The surface this antibody Fv covered on its target, a DUF6194 family protein from Actinomycetes, comprised the end of a helix, the acidic loop after it, and a neighbouring patch bearing lysine and arginine. Nothing was measured experimentally; all structures and binding effects were computational predictions.

Target sequence: MTIVTKNYPGDESSRLERPDMFRVNIPAGKEAFIGWTGHAPGGPAGEDDPSVTDAVIAHPVYGSVGWLAVVNPGKRTGEATRELLRTACQRARARHERRHGA

Starting Fv: VH: QVQLLESGGKLVKPGGSLRLSCAASGFTFSKNRMIWIRQAPGKGLEWISYIINDGSAAIYADSLMGRFTISRDNAKNSLYLQMNSLRTEDTAVYYCARASILSDSSGRQYNAIDHWGQGTLVTVSS VL: DIVMTQSPLSLPVTPGEPASISCRSSQSLLRSNGKSRLEWYLQKPGQSPQLLIYLGSNRFSGVPDRFSGSGSGTDFTLKISRVEAEDAGVYYCMQDVHNYYTFGGGTKVEIK

In silico complex, binder last:
């Protein structure tokens, strides 16, 4: 998971140059990605407006590998964003513990 | 055959709480986004909340945030709505609905609400 | 939030005649793939709603071809080419563009 506050080359469609903008990027896993977007990873990226705020969308670049994105989570998506981040963190911890529990 | 059956609607006093249930059958419940929608008597449809297929996250209508909680139990094929601090304006028929992934002519996939239950009536009155 | 506005509020129709229902959104529902995220539902008297049209113009399975959806962006129309008695009820448009649903206020189609 990452949080970005500016555009990067090849990743500018969220228009983070606007004042006080940031985007939360979330490795959600295949099932949650399908549940939020209605399609499998590797489907047509860019169906959503990547600059929209307070919406859980496919990541404009990494949606093909199952990442979600939220620009400036607000009242509608703030709690869902926290839940998605918690789940992503728990999955990362579980993978780490399996490798080190041998 | 797809079936959604809501239950738990009854008369409740203002300030009270109520838990609605929706029993699902005829499809793989754990694959579908599930939705609550209500309709006050003589009025239109108002979306309340949905919960994604694995139950890990939910979205609520702004006007109802903090009072209602959606949940699901995929092992029991059941959807729930916990309603707290009820007010007279919460009087409505409450529908359980599912969204399914539908395809357009090019094979692109989209969620659409394709089945609704029969509804359960909640009356909030002194 | 995106507001959906339907007109007319009530539409009396003689059987066999066409009907046309308008839906307008306060923001574009158009996606980059050229499709608009708009659904149409019918609620017949005493029944729960049923899906008619998704993505603006796609008929759901089992929906007769006398129903057609058109429009894009912010202006949408549902047409019934020859109204039958079973088409009576309240028609709702709905959007799902940004993780929330909003419905139009409904158009009541009555058979004269």
């Amino acid at each position: 998971m990452t949080i970005v506050t500016k555009n990067y080359p090849g990743d500018e469609s969220s228009r983070l140059e606007r004042p006080d903008m940031f985007r939360v990027n979330i490795p959600a896993g295949k099932e949650a990605f399908i549940g939020w977007t209605g399609h499998a990873p590797g489907g047509p990226a860019g169906e959503d407006d990547p600059s929209v705020t307070d919406a859980v969308i496919a990541h404009p670049v990494y949606g093909s590998v199952g990442w979600l994105a939220v620009v400036n989570p607000g009242k509608r998506t703030g709690e869902a964003t926290r839940e998605l981040l918690r789940t992503a963190c728990q999955r990362a911890r579980a993978r780490h513990e399996r490798r080190h529990g041998a | 055959q797809v079936q959604l059956l809501e239950s738990g609607g009854k008369l409740v006093k203002p300030g009270g709480s109520l838990r609605l249930s929706c029993a699902a059958s005829g499809f793989t419940f754990s694959k579908n986004r599930m939705i609550w929608i209500r309709q006050a008597p003589g009025k239109g449809l108002e979306w309340i909340s949905y919960i994604i297929n694995d139950g890990s996250a939910a979205i609520y209508a702004d006007s109802l945030m903090g009072r209602f909680t959606i949940s699901r139990d995929n092992a029991k094929n059941s959807l729930y709505l916990q309603m707290n601090s009820l007010r007279t304006e919460d009087t409505a028929v409450y529908y359980c609905a599912r969204a399914s992934i539908l395809s357009d002519s090019s094979g692109r996939q989209y969620n659409a609400i394709d089945h609704w239950g029969q509804g359960t009536l909640v009356t909030v009155s002194s | 939030d995106i507001v959906m506005t339907q007109s007319p509020l009530s539409l009396p129709v003689t059987p066999g005649e066409p009907a046309s229902i308008s839906c307008r959104s306060s923001q574009s529902l158009l996606r980059s793939n050229g499709k608009s995220r708009l659904e149409w539902y019918l609620q017949k008297p005493g029944q729960s709603p049923q899906l008619l049209i998704y993505l603006g113009s796609n008929r759901f399975s089992g929906v007769p071809d006398r129903f057609s959806g058109s429009g894009s962006g912010t202006d949408f129309t549902l047409k019934i080419s020859r109204v039958e008695a079973e088409d009576a009820g309240v028609y709702y448009c709905m959007q799902d563009v940004h993780n929330y649903y909003t419905f139009g206020g409904g158009t009541k189609v009555e058979i004269k």

Numbering is sequential along each chain rather than by an antibody scheme. Binder residues carry VH or VL, and all others are the target's.

At the start, VH lay against the helix around G35 and W36. The first VL loop met E47 and D48, the third reached A55 and V56, and VH D62 and VL D1 formed salt bridges with R76. Each mutant was built on the current lead, initially this Fv.

VL N33R with VL N99W shifted predicted binding very unfavorably. VL N33 had hydrogen-bonded to E47, while VL N99 had rested against A55 and V56 and bonded to the V56 backbone. The mutant could not be placed reliably on the target, so its contacts were unknown.

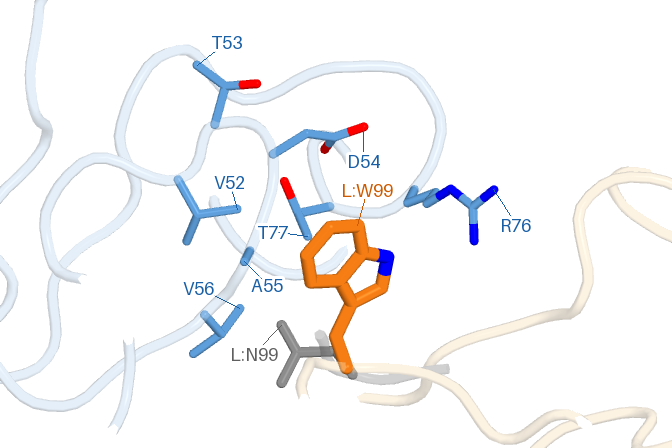
VL N99W near A55 and V56, with the old side chain gray, the new one orange and target residues blue. Throughout, dashed lines are the polar contacts of just the one model drawn; the text counts only contacts that most of the models share.

The VH D54N, VL N99K mutant was predicted to bind far less tightly than the current lead. Again no trustworthy complex emerged. Because VH D54 had only grazed A32, the more engaged VL N99 seemed the likelier loss.

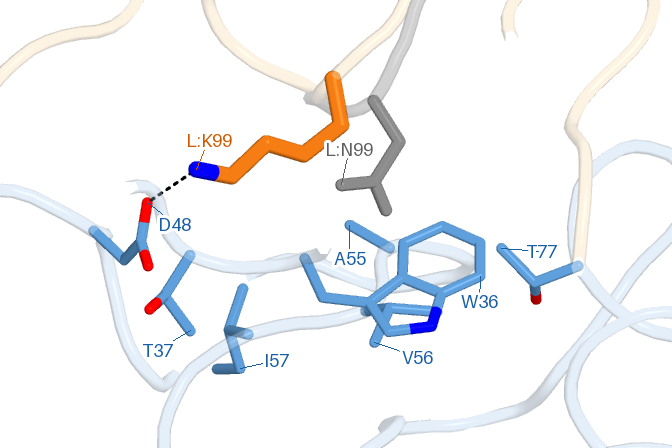
VL N99K near W36, A55 and V56.

For VH N53L with VL N99T, predicted affinity went sharply down. Leucine traded a hydrogen bond to the E31 backbone for packing against E31 and G35. Threonine touched W36 and A55 and kept the V56 backbone bond, so preserving that bond was not enough to protect this pair.

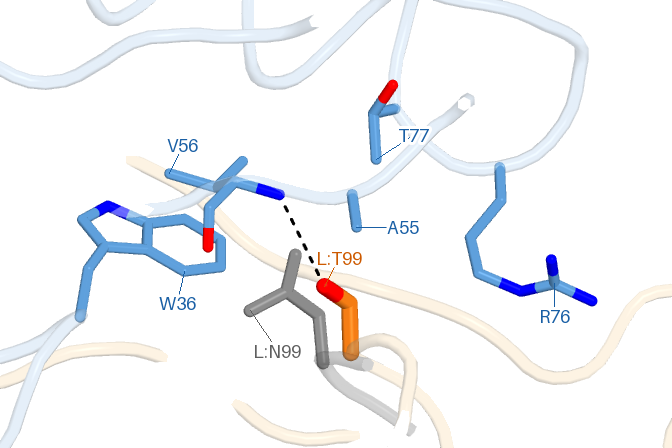
VL N99T beside W36, A55 and V56.

Placing VH Q109G and VH N111F in the current lead shifted predicted binding favorably. In the third VH loop, glycine gave up packing on H39, while phenylalanine settled against G35, T37 and G38, where asparagine had only skimmed the helix end. Target glycines leave backbone exposed, which plausibly suited a flat ring. Both replacements were carried forward.

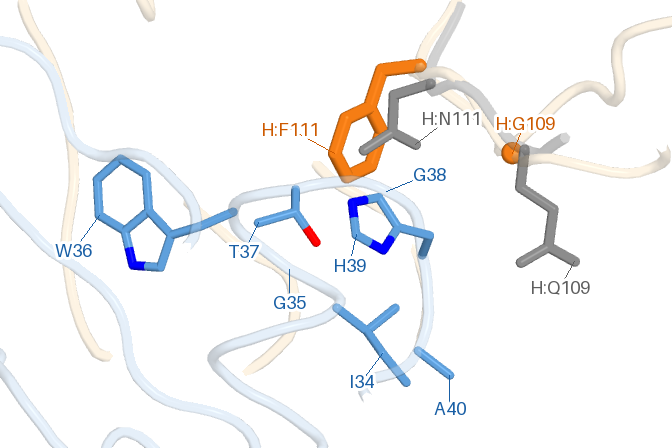
VH N111F and VH Q109G along G35, T37, G38 and H39.

The VH A58M, VL H98F mutant was predicted to bind less tightly than the current lead. Methionine, like alanine, scarcely reached A80. Phenylalanine kept the V52 contact, added A55 and bonded to R76 through its own backbone. These apparent gains did not explain the decline.

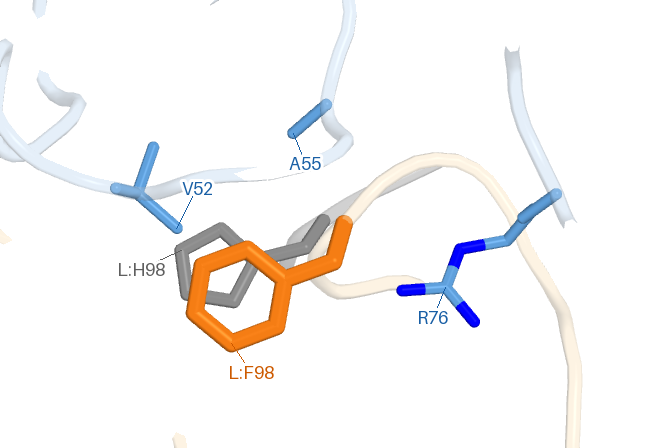
VL H98F among V52, A55 and R76.

With VH Y110K and VL N99V, computed affinity fell. Lysine lost the tyrosine's packing and hydrogen bond with E47. Valine contacted A55, R76 and T77 but made no bond to V56. Either missing hydrogen bond could have mattered.

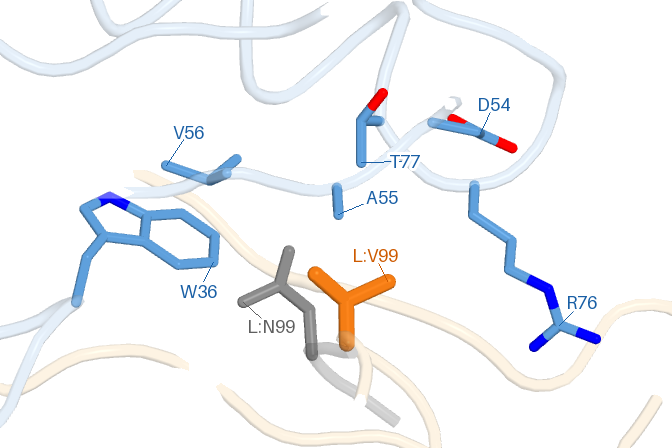
VL N99V near A55, V56, R76 and T77.

VH R108K and VL N99S together moved predicted binding far in the unfavorable direction. Lysine retained the E47 salt bridge but lost arginine's packing and hydrogen bond with H39. Serine still bonded to V56 without packing against it. Two conservative-looking replacements had thus each reproduced only part of the original contacts.

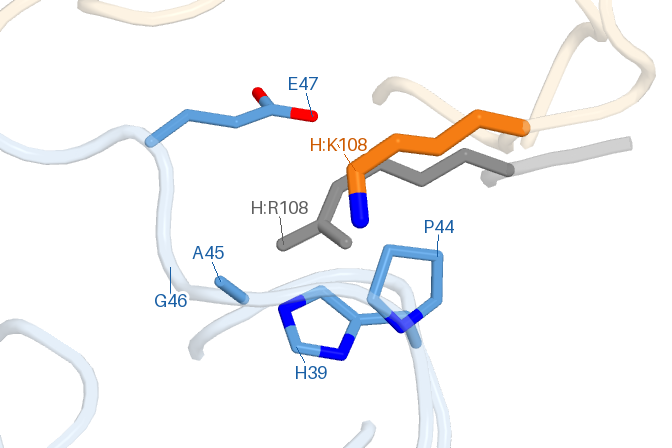
VH R108K near H39 and E47.

The VH R108L, VL R31Y mutant was expected to bind about as tightly as the current lead. Leucine left H39 and E47 for P44 and A45. Tyrosine extended the old E47 contact to G46 and D48, hydrogen-bonding to the latter, which perhaps offset the lost polar contacts. Neither was kept.

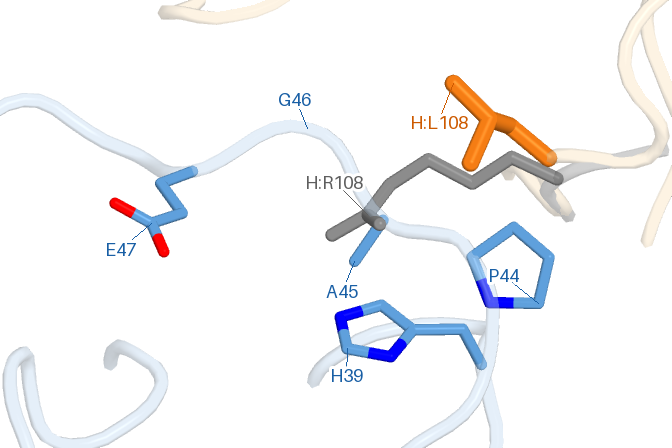
VH R108L near H39, P44, A45 and E47.

For VL R31I with VL R37K, predicted affinity stayed flat and the current lead stood. Isoleucine lay against E47 as arginine had, while lysine kept the E47 salt bridge and added one to D48. Despite its acidic surroundings, VL position 31 apparently did not require a charge.

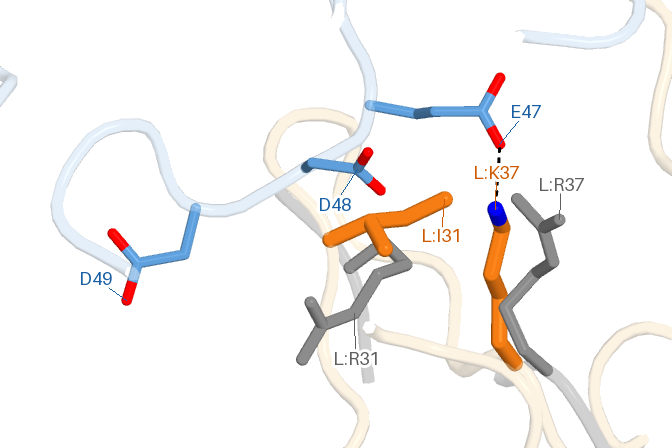
VL R31I and VL R37K facing E47, D48 and D49.

Introducing VH R108D and VH F111Y shifted modelled binding unfavorably. Aspartate touched P44 but lost H39 and the salt bridge to E47, which may have repelled it. Tyrosine stayed on G35 and G38, exchanging T37 packing for a bond to the I34 backbone. Their separate effects were unresolved.

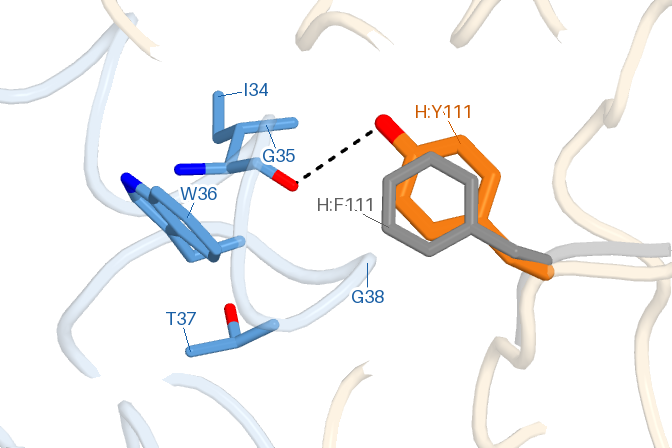
VH F111Y beside I34, G35, T37 and G38.

The VH S106D, VL R31L mutant was predicted to bind more tightly, and became the current lead. Aspartate only brushed P44, where serine had made no stable contact. Leucine covered G46 as well as E47, and VH R108 and VL N33 also gained contacts with G46. A closer fit around this loop may have outweighed contacts lost along the helix.

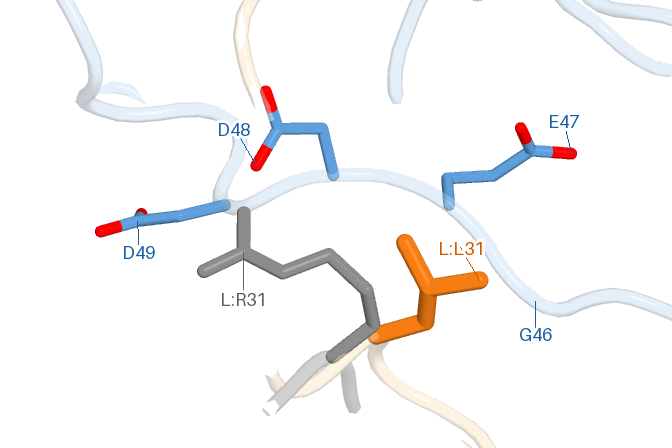
VL R31L beside G46, E47 and D48.

With VH I101Q and VH F111S, predicted affinity dropped steeply. Glutamine kept the G38 contact and added a bond to its backbone, but serine hardly reached G38, whereas the ring had spanned G35 through G38. Losing that broad cover was the likely cost.

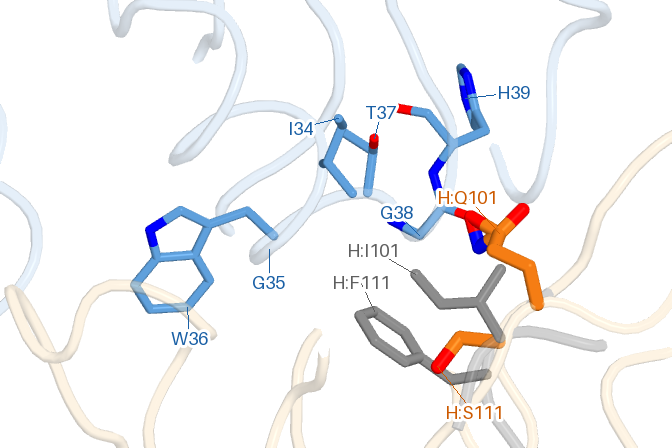
VH F111S and VH I101Q near G35, W36, T37 and G38.

VH D54I and VL Y100Q, added to the current lead, shifted predicted binding favorably. Isoleucine packed against A32, giving a previously unengaged position a nonpolar partner, and glutamine lay against R76 as tyrosine had. VH Y50 and VH I52 also regained helix contacts, suggesting better seating there. Both replacements were retained.

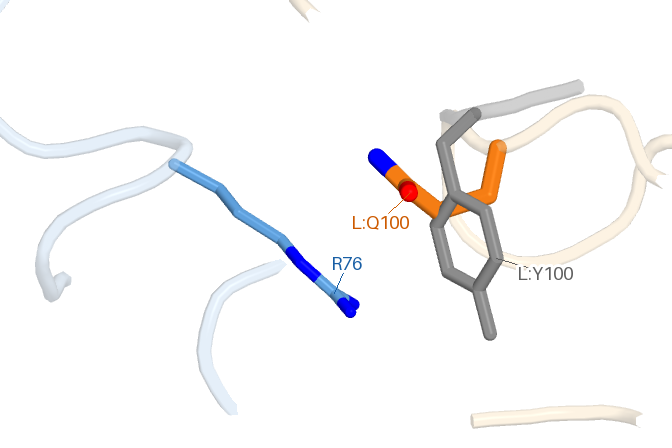
VL Y100Q beside R76.

The VH F111I, VL N99Y mutant was computed to bind much less tightly than the current lead. Isoleucine held G38 but lost G35 and T37. Tyrosine lost the V56 hydrogen bond and made only glancing contacts, so both sites probably suffered.

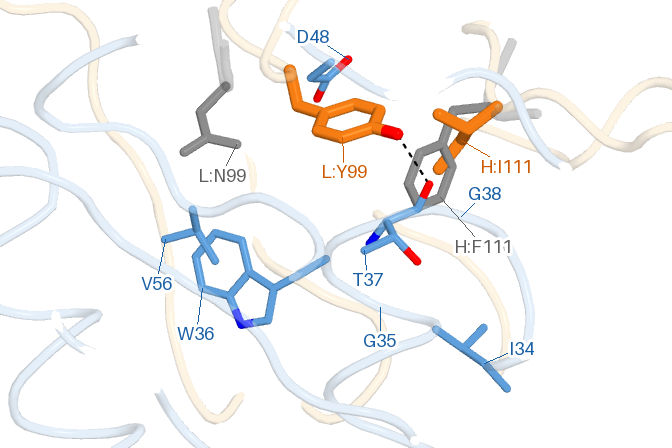
VL N99Y and VH F111I with G35, W36, G38, D48 and V56.

For VH Y110R with VH F111W, predicted affinity held about level. Arginine replaced a faint G38 contact with a salt bridge to E47. Tryptophan covered G35 and G38 and bonded to the I34 and G35 backbone, but left T37. Hydrogen bonds lost elsewhere may have cancelled the gains, and the pair was not adopted.

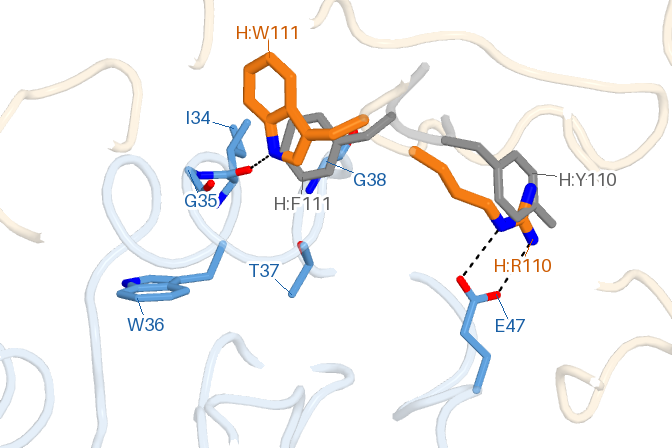
VH F111W and VH Y110R near I34, G35, G38 and E47.

VH I52L with VH F111W left predicted binding roughly where it was, and the current lead unchanged. Leucine matched isoleucine's packing on G35 and W36, and tryptophan again traded T37 for backbone bonds. The larger ring appeared tolerated, without evident advantage.

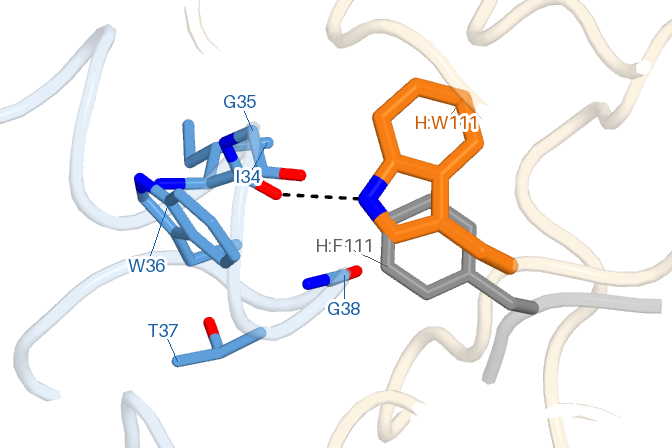
VH F111W beside I34, G35 and G38.

The best design overall carried VH D54I, VH S106D, VH Q109G, VH N111F, VL R31L and VL Y100Q. It was predicted to bind far better than the starting Fv, with a confidently modelled interface.

Final Fv: VH: QVQLLESGGKLVKPGGSLRLSCAASGFTFSKNRMIWIRQAPGKGLEWISYIINIGSAAIYADSLMGRFTISRDNAKNSLYLQMNSLRTEDTAVYYCARASILSDSDGRGYFAIDHWGQGTLVTVSS VL: DIVMTQSPLSLPVTPGEPASISCRSSQSLLLSNGKSRLEWYLQKPGQSPQLLIYLGSNRFSGVPDRFSGSGSGTDFTLKISRVEAEDAGVYYCMQDVHNQYTFGGGTKVEIK

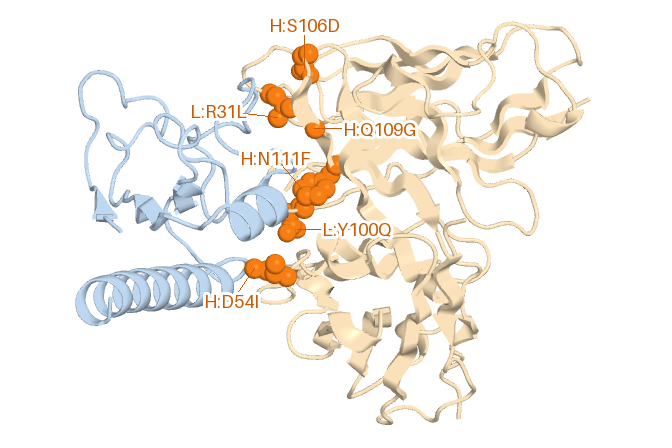
The final complex, with the target pale blue, the binder pale orange and side chains changed from the start as orange spheres.

Because replacements came in pairs, preferences at single positions remained inferences. Along the helix, the predictions favored nonpolar cover: VH I54 on A32, VH Y50, VH I52, VH A57 and VH I59 around W36, and phenylalanine or tryptophan at VH position 111 over G35 and G38. At the acidic loop they favored leucine at VL position 31 alongside VH R108, although leucine was tolerated at the latter site in one pairing. VH D62 and VL D1, never varied, supplied acidic partners for R76, with VL Q100 packed against it.

The predictions argued against small or branched side chains at VH position 111, an acid at VH position 108, and assuming that extra contacts meant tighter binding. Most consistently, they favored keeping VL N99 against A55 and V56, since every mutant that replaced this asparagine fared worse.